Researcher: The target is a NIPSNAP protein from Bacteroidota: MKNIKKGIIEIRTYHLKENSGKLFHKIINEKSIPMHKRWNICVLAYGNSITDQDSYFLVRHYQNIEEKKISQDSFYGSDEWKLGPRESIISFIENSIDIVIPFNKEIKTILINLNIK

The starting antibody Fv is: VH: DVQLQESGPSLVKPSQTLSLTCSVTGDSMRSDFSSWIRKFPGNRLEYMGFVLKDGRTFYNPSLKSRISITRDTSKNQYYLDLNSVTTEDTATYYCANDIDRYWGQGTLVTVSA VL: DIVLTQSPATLSVTPGNSVSLSCRASQSVSFDLHWYQQKSHESPRLLIKYLILLLSGIPSRFSGSGSGTDFTLSINSVETEDFGMYFCQQVETLHRTFGGGTKLEIK

Folding the sequences together gives this model.
Amino acid sequence: MKNIKKGIIEIRTYHLKENSGKLFHKIINEKSIPMHKRWNICVLAYGNSITDQDSYFLVRHYQNIEEKKISQDSFYGSDEWKLGPRESIISFIENSIDIVIPFNKEIKTILINLNIK
Amino acid sequence: DVQLQESGPSLVKPSQTLSLTCSVTGDSMRSDFSSWIRKFPGNRLEYMGFVLKDGRTFYNPSLKSRISITRDTSKNQYYLDLNSVTTEDTATYYCANDIDRYWGQGTLVTVSA
Amino acid sequence: DIVLTQSPATLSVTPGNSVSLSCRASQSVSFDLHWYQQKSHESPRLLIKYLILLLSGIPSRFSGSGSGTDFTLSINSVETEDFGMYFCQQVETLHRTFGGGTKLEIK
């Protein structure tokens, strides 16, 4: 019998400095996504807004709010983050907003399909 | 609004330890890196290393056996110690903060007998 | 070590003309390249970080371009206060290295 997976989906959006969206995407692809994989953090989708290249989204899956806090405190508090991608990423961000919603298998499937070239 | 100032001797004898202090005033909102850079005669810049707020360090591999960078948070200072200096260590030494955005004015250190 | 080669070593220009300064890396540094200006008797001044980010207070006549191994600092309509040394710096690795510099001088 299938187990229904539970959890939360964090939708993080960034407002970026003017005309930096294309370069920021390269930064996320080259530095942030590989680090998320090494840290076993589930990234469902990421990219620029189709209507504004300087707006960016990052969608992650966590088991619950407590795991999200622990995972992010460890990830963003790590030497790997501080000595690696941190400065190049935060240099382009003007502000960010997070929205956390309940996990939904259909949303996960749609978001994963957006990542396929 | 962040100011850095190097202090220490301007003349050091060969084989001694070169010790410099960087005094920081003002708030650095992004200062996770406190670094030392030097400029040799002939305009060559060399990154020496840095110390993080938590005390962890990175050193230029060519200097790793002789360099120590430390900090004292209670005094808003951080320090360079370079052991066993030679005349090739004659340079202008800079401290820098906020990923090398804010620099001190530099101090010339001459290594001579 | 990642070696950054700047060319030309010296560039003479009449104020009002535009110039381009070259920085070439021995291996890809992606977009992790900064530009500094240093005038006589002054500390280095960060002009541009991460290829394109012009720091606050730096005139808009300065711009950076390039990718990977080939990078350019452009100065439109050089002014007399622009003369001095220009250095590139890669920050892709923790062992951050500088180029040898280009001296911009009045023709």

Modeller: None of these binders has been made or tested, so every structure and binding effect is a prediction.

Researcher: I number each chain sequentially, with H: for heavy, L: for light and no prefix for the target. The first round is H:Phe50Trp/L:Leu53Gly. H:Phe50 rests on Leu83, and L:Leu53 on Lys17, Ser91 and Phe92. Does this help or hurt?

Modeller: It is predicted to hurt, and no reliable pose emerges. Glycine removes a side chain that covers three target residues, while tryptophan may crowd Leu83. Either could be responsible.

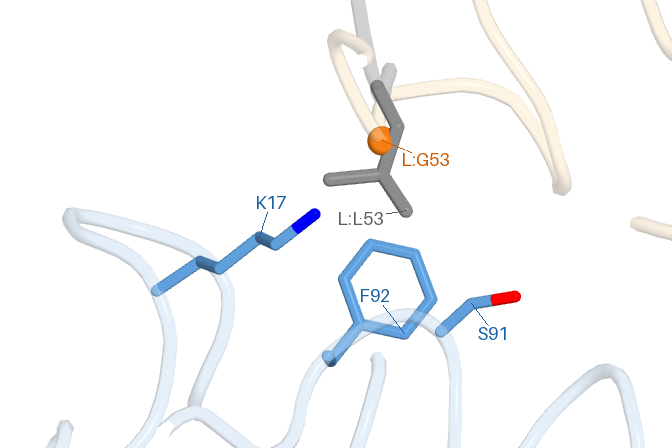
L:Leu53Gly near Lys17, Ser91 and Phe92, with the old side chain gray, the new one orange and target residues blue. These views use one predicted model apiece and draw its polar contacts as dashes; the text goes by what most predictions agree on, which may be fewer bonds.

Researcher: Next is H:Asp32Leu/H:Ile99Met. H:Asp32 forms a salt bridge with Arg86, and H:Ile99 lies against Glu87. What's the effect?

Modeller: Neutral, as modelled. H:Leu32 lies along Lys82 and Arg86, H:Met99 still meets Glu87, and L:Ser30 loses its hydrogen bond to Glu30. New packing may offset the lost polar contacts. The parent sequence stays.

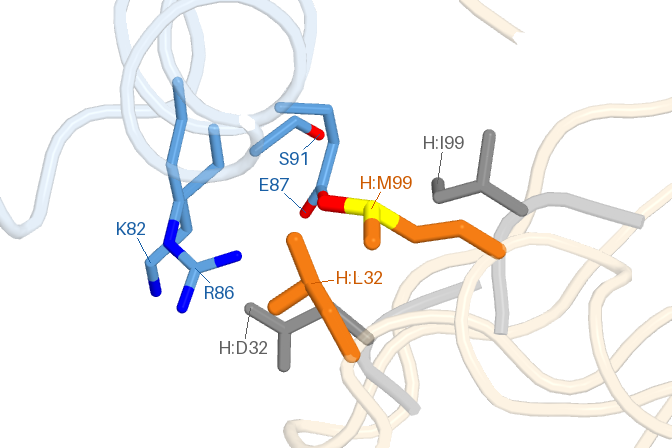
H:Asp32Leu/H:Ile99Met near Lys82, Arg86, Glu87 and Ser91.

Researcher: Now H:Asp32Glu/H:Phe33Tyr/L:Asp32Phe. The aspartates pair with Arg86 and Lys31 respectively, and H:Phe33 touches Leu83. Is binding better or worse?

Modeller: Far better in the prediction, so this becomes the parent sequence. H:Glu32 lies along Lys82 and Arg86, forming a salt bridge with the lysine. H:Tyr33 hydrogen-bonds to the Lys82 backbone and contacts Glu87. L:Phe32 settles against Lys31 and Ser88, while L:Glu92 takes over pairing with Lys31. Adding packing while keeping charges partnered probably helps, though no single edit can be credited.

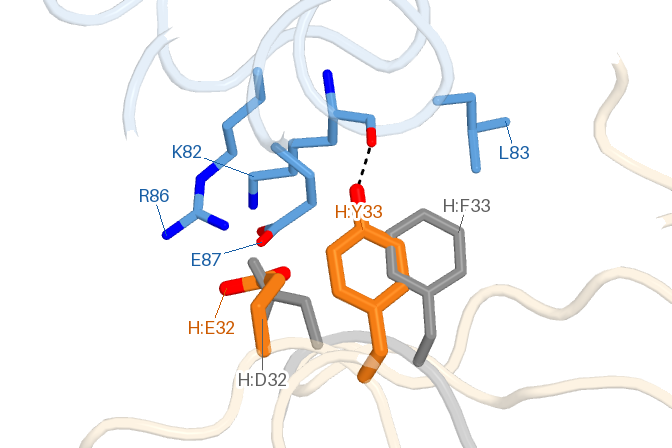
H:Phe33Tyr/H:Asp32Glu near Lys82, Leu83, Arg86 and Glu87.

Researcher: Does H:Glu32Ala/L:Phe31Met hurt binding? H:Glu32 holds Lys82 and Arg86, and L:Phe31 sits among Leu23, Lys26, Ile27 and Phe92.

Modeller: Yes, predicted binding suffers badly. H:Ala32 only grazes Arg86 and has no charge for Lys82, while L:Met31 reaches just Leu23 and Ile27. Small gains nearby apparently cannot replace a salt bridge and a broad aromatic face.

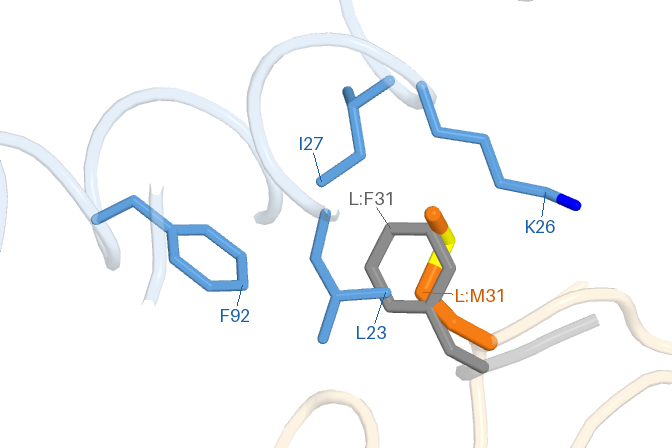
L:Phe31Met near Leu23, Lys26, Ile27 and Phe92.

Researcher: In H:Ile99Leu/L:Tyr50Thr, the isoleucine starts against Glu87. The tyrosine covers Glu87, Ser88, Ser91 and Phe92 and hydrogen-bonds to the Ser88 backbone. What is the impact on binding strength?

Modeller: Computed strength drops sharply, with no dependable placement. Threonine is probably too short to span that helical surface, though the leucine may contribute.

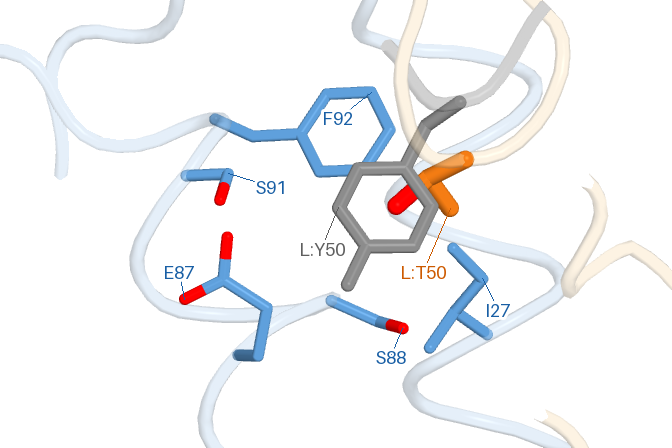
L:Tyr50Thr near Ile27, Glu87, Ser88, Ser91 and Phe92.

Researcher: Take H:Tyr33Leu/L:Tyr50Phe/L:Leu53Ile. Both tyrosines bond to target backbone, at Lys82 and Ser88, and L:Leu53 covers Lys17, Ser91 and Phe92. Does recognition improve?

Modeller: No, it is predicted to worsen. L:Phe50 and L:Ile53 preserve the packing, but phenylalanine has no hydroxyl to offer Ser88, and H:Leu33 finds no lasting contact. Losing both hydrogen bonds is a plausible cause.

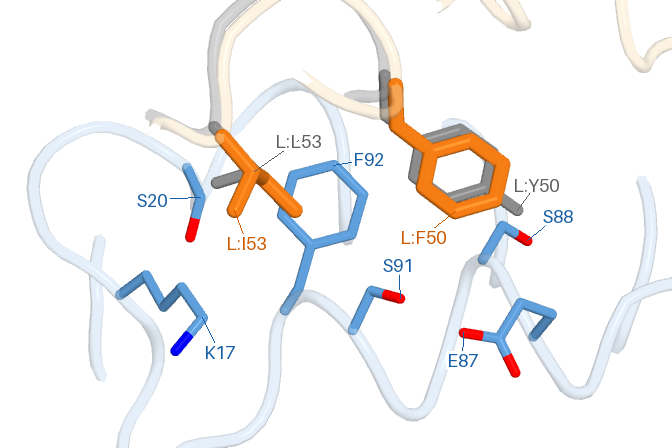
L:Tyr50Phe/L:Leu53Ile near Lys17, Ser20, Glu87, Ser88, Ser91 and Phe92.

Researcher: L:Phe32Val/L:Tyr50Asn replaces the ring against Lys31 and Ser88 and the ring spanning Glu87 to Phe92. Help or hurt?

Modeller: It hurts greatly in the model, which cannot place the binder with confidence. Two smaller side chains likely leave the surface around Ser88 poorly covered.

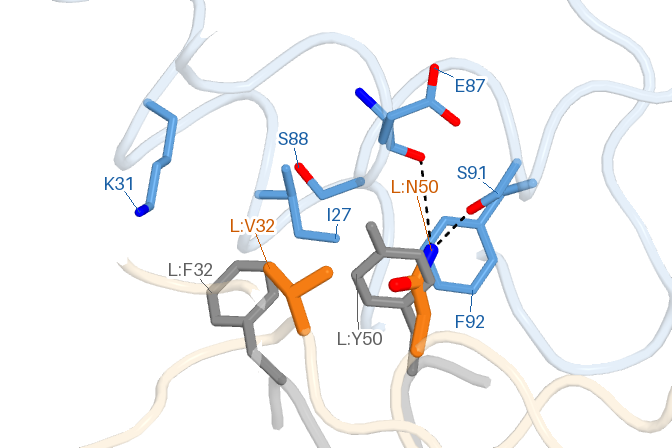
L:Tyr50Asn/L:Phe32Val near Ile27, Lys31, Glu87, Ser88, Ser91 and Phe92.

Researcher: Then L:Phe31Tyr/L:Tyr50Ala/L:Ile52Leu. L:Phe31 and L:Tyr50 flank Phe92, and L:Ile52 touches Ser20 and Leu23. What's the effect?

Modeller: Strongly negative, by prediction, and the pose is uncertain. Alanine discards the whole ring at L:50, which seems the likeliest cost, but the subtler edits could matter too.

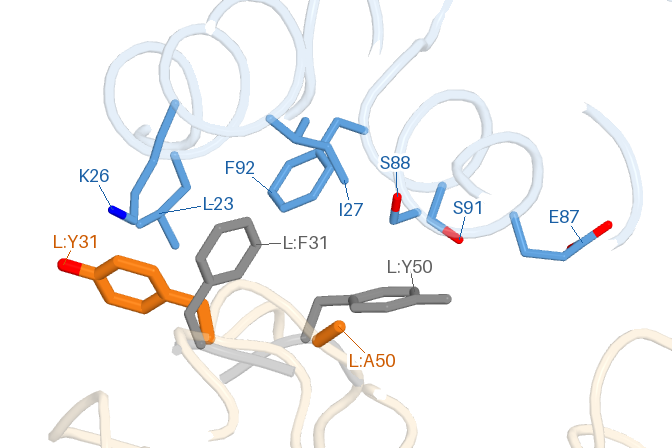
L:Phe31Tyr/L:Tyr50Ala near Leu23, Lys26, Ile27, Glu87, Ser88, Ser91 and Phe92, with the variant laid onto the parent's pose.

Researcher: With H:Tyr33Asp/L:Leu53Met, the tyrosine starts on Glu87 and the Lys82 backbone, and the leucine on Lys17, Ser91 and Phe92. Better or worse than the parent sequence?

Modeller: Much worse, as computed. L:Met53 keeps the leucine's partners, but H:Asp33 makes no stable contact. H:Glu32 loses its salt bridge to Lys82, although L:Lys49 gains one with Glu87. A short acid probably fits poorly beside the negative Glu87.

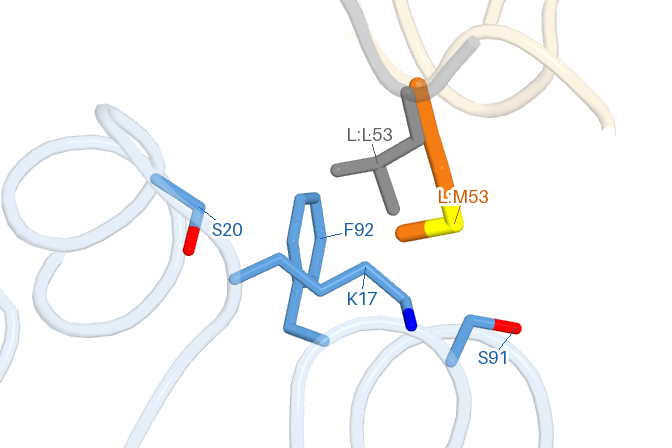
L:Leu53Met near Lys17, Ser20, Ser91 and Phe92.

Researcher: Does L:Phe32Tyr/L:Leu51Val hurt? L:Phe32 leans on Lys31 and Ser88, while L:Leu51 just brushes Leu23.

Modeller: Yes, predicted binding falls steeply, and no convincing complex forms. The hydroxyl might lack room, or valine might reshape the loop, but the contacts don't explain so large a loss.

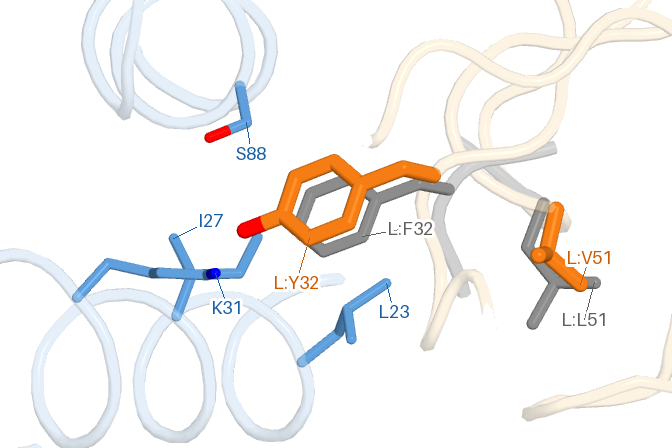
L:Phe32Tyr/L:Leu51Val near Leu23, Ile27, Lys31 and Ser88.

Researcher: L:Tyr50Thr/L:Leu94Tyr alters the ring over Ser88 and Phe92 and a leucine touching Leu83. What happens to binding strength?

Modeller: It is expected to decrease greatly, again without a trustworthy pose. Threonine at L:50 now fares badly with two different companions, which points toward the missing ring without clearing L:Tyr94.

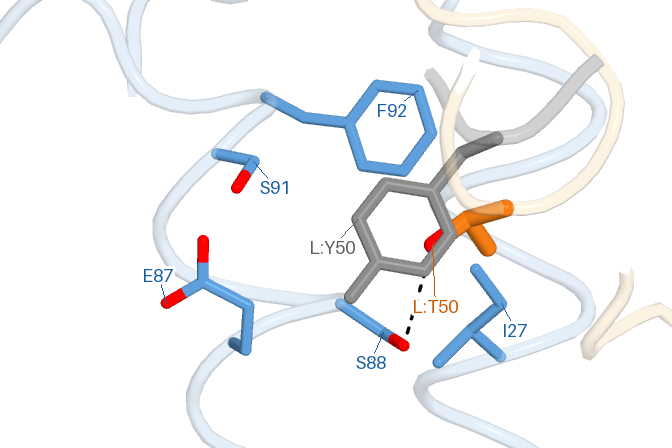
L:Tyr50Thr near Ile27, Glu87, Ser88, Ser91 and Phe92.

Researcher: Consider L:Phe31Trp/L:Leu53Phe. L:Phe31 contacts Leu23, Lys26 and Ile27, L:Leu53 contacts Lys17 and Ser91, and both touch Phe92. Is recognition improved?

Modeller: No, modelled recognition is far poorer, and the binder finds no clear position. Enlarging two side chains around Phe92 may overfill the space.

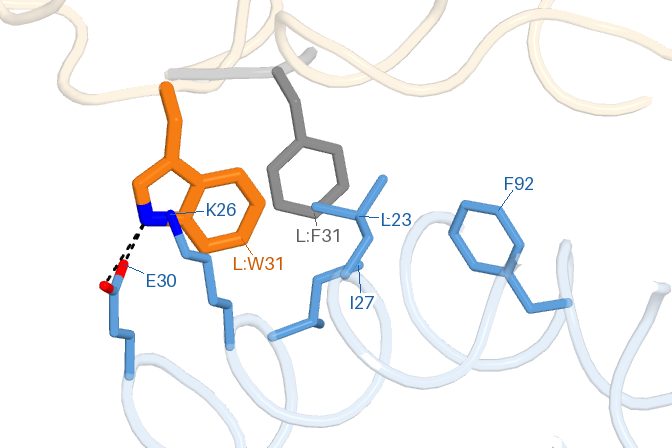
L:Phe31Trp near Leu23, Lys26, Ile27, Glu30 and Phe92.

Researcher: What about L:Leu53Val/L:Leu94Ser? The first leucine meets Lys17, Ser91 and Phe92, and the second meets Leu83. Does it help or hurt?

Modeller: The prediction is that it hurts severely, leaving the pose unresolved. Shortening both probably gives up hydrophobic contact on two separate patches.

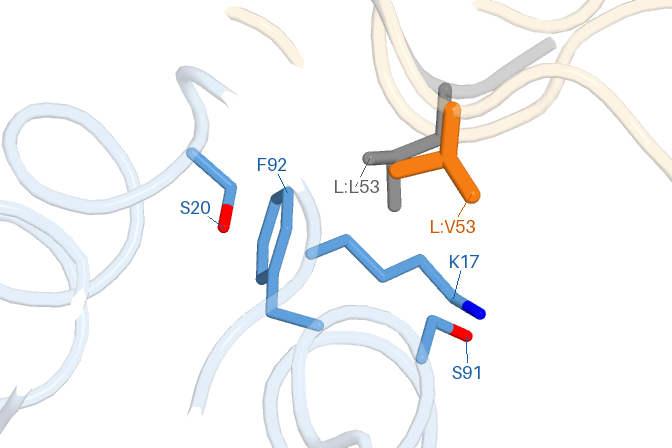
L:Leu53Val near Lys17, Ser20, Ser91 and Phe92.

Researcher: L:Phe31Tyr/L:Tyr50His changes the ring on Leu23 and Ile27 and the one on Ser88 and Ser91. The effect, briefly?

Modeller: Very negative in the computation, with no credible docking. Histidine is smaller and more polar than tyrosine, and L:Tyr31 brings a hydroxyl toward a partly hydrophobic patch. Keeping rings at both positions appears insufficient.

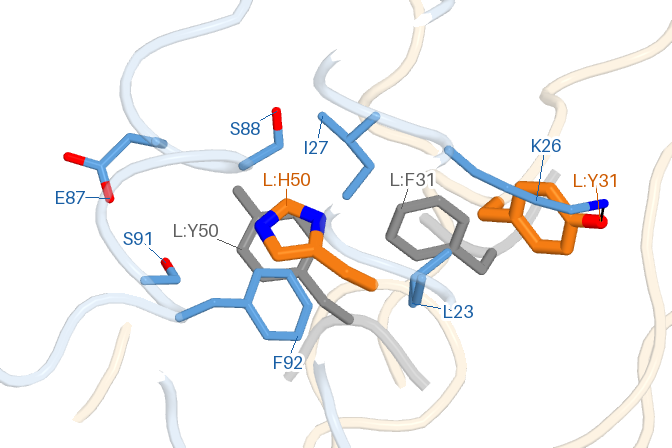
L:Tyr50His/L:Phe31Tyr near Leu23, Lys26, Ile27, Glu87, Ser88, Ser91 and Phe92.

Researcher: Next, H:Glu32Asp/H:Asp54Ser. Both acids currently form salt bridges with Lys82, and H:Glu32 also lies along Arg86. Better or worse?

Modeller: Better, the model says, and this is the new parent sequence. H:Asp32 keeps the Lys82 bridge, H:Ser54 hydrogen-bonds to Asp79, and H:Arg56 no longer sits near the like-charged Lys82. A neutral hydroxyl may suit the neighbourhood of Asp79 better than another acid, though the edits aren't separated.

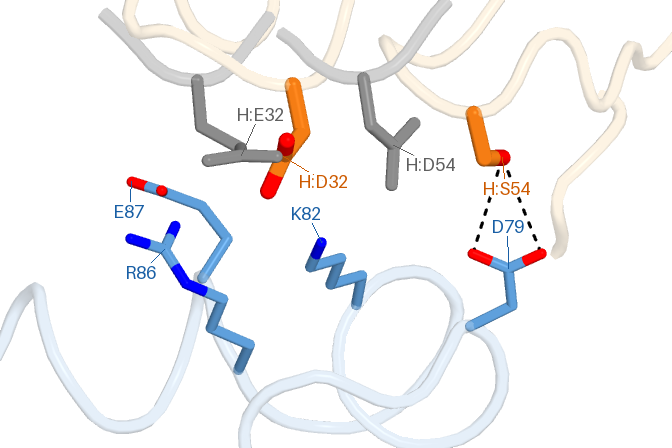
H:Glu32Asp/H:Asp54Ser near Asp79, Lys82, Arg86 and Glu87.

Researcher: Does L:Ser30Asp/L:Tyr50Lys/L:Leu94Trp hurt? L:Ser30 and L:Leu94 now only skim Lys26 and Leu83, while L:Tyr50 covers Glu87, Ser88, Ser91 and Phe92.

Modeller: Yes, it is predicted to hurt a great deal, and no firm pose results. Lysine could in principle pair with Glu87, but it probably cannot replace a flat ring. The other edits may add to the loss.

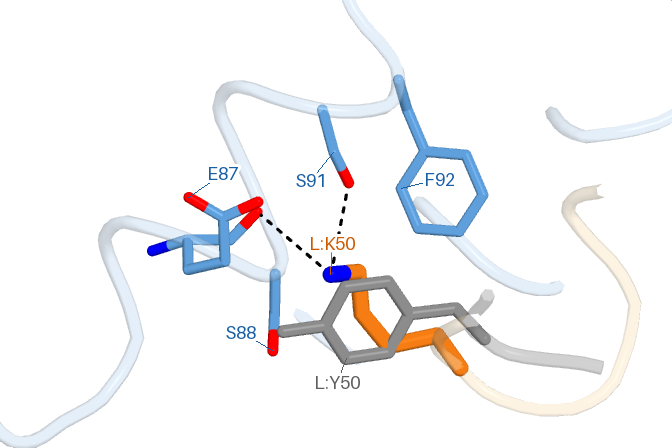
L:Tyr50Lys near Glu87, Ser88, Ser91 and Phe92.

Researcher: In H:Asp32Glu/H:Tyr33Arg, the aspartate starts paired with Lys82 and the tyrosine bonded to its backbone. What is the impact on binding strength?

Modeller: Predicted strength increases, making this the parent sequence. H:Glu32 retains the salt bridge. H:Arg33 hydrogen-bonds to the backbones of Lys82 and Leu83 and pairs with Glu87. L:Arg96 also pairs with Glu87, and H:Arg30 gains a backbone hydrogen bond with Arg86, while the light chain sheds a little packing. A long, positive hydrogen-bond donor plausibly suits this spot where leucine and aspartate find no hold, though the glutamate may share the credit.

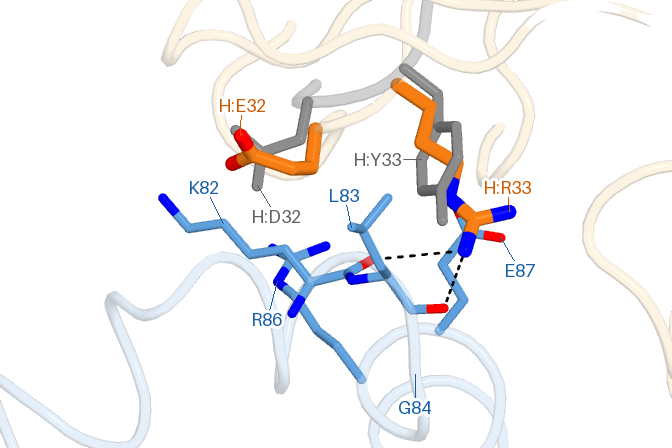
H:Tyr33Arg/H:Asp32Glu near Lys82, Leu83, Gly84, Arg86 and Glu87.

Researcher: Take H:Leu52Tyr/L:Tyr50Gln. H:Leu52 rests on Leu83, and L:Tyr50 spans Glu87 to Phe92, bonding to the Ser88 backbone. Does recognition improve?

Modeller: No, it worsens greatly in the prediction. H:Tyr52 still touches Leu83. L:Gln50 hydrogen-bonds to Ser88 and contacts Phe92, but misses Glu87 and Ser91, and H:Arg33 loses both backbone bonds. Hydrogen bonding at L:50 seems no substitute for the ring, although the bulkier H:Tyr52 could be what disturbs the arginine.

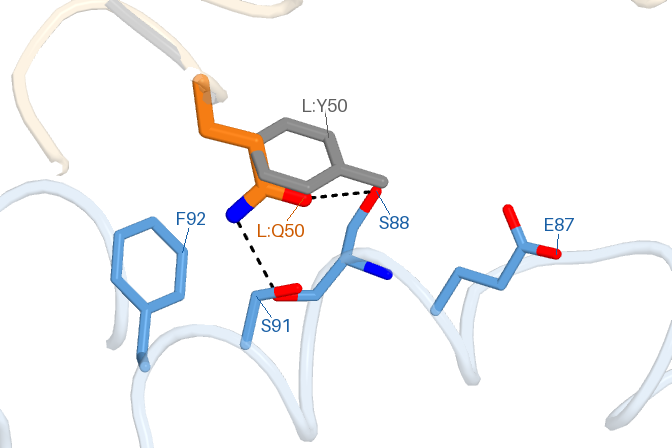
L:Tyr50Gln near Glu87, Ser88, Ser91 and Phe92.

Researcher: Which design is best overall?

Modeller: The one from round 17, with a confident modelled interface and far better predicted binding than the start. It carries H:Asp32Glu/H:Phe33Arg/H:Asp54Ser/L:Asp32Phe: VH: DVQLQESGPSLVKPSQTLSLTCSVTGDSMRSERSSWIRKFPGNRLEYMGFVLKSGRTFYNPSLKSRISITRDTSKNQYYLDLNSVTTEDTATYYCANDIDRYWGQGTLVTVSA VL: DIVLTQSPATLSVTPGNSVSLSCRASQSVSFFLHWYQQKSHESPRLLIKYLILLLSGIPSRFSGSGSGTDFTLSINSVETEDFGMYFCQQVETLHRTFGGGTKLEIK

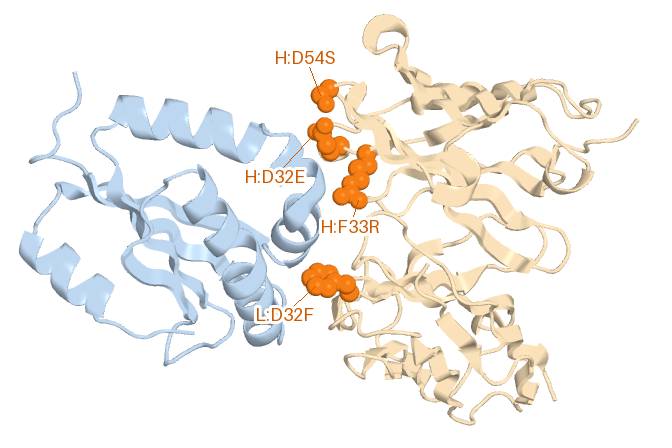
The whole final complex, with the target pale blue, the binder pale orange and side chains that differ from the start as orange spheres.

Researcher: What does this target want from a binder?

Modeller: The predictions favor polar partners from the heavy chain: an acid of either length at H:32 for Lys82, arginine at H:33 for Glu87 and the nearby backbone, and serine at H:54 beside H:Arg56 for Asp79. H:Phe50 and H:Leu52 cover the hydrophobic Leu83.

From the light chain, they favor closely fitted packing: L:Tyr50 across Glu87 to Phe92, L:Phe31 on Leu23 and Ile27, L:Leu53 on Lys17, Ser91 and Phe92, and L:Phe32 against Lys31, whose charge L:Glu92 meets.

They disfavor replacing L:Tyr50, resizing the side chains around Phe92, and putting leucine or aspartate at H:33. Every round combines edits, so each preference is an inference from variants that also differ elsewhere.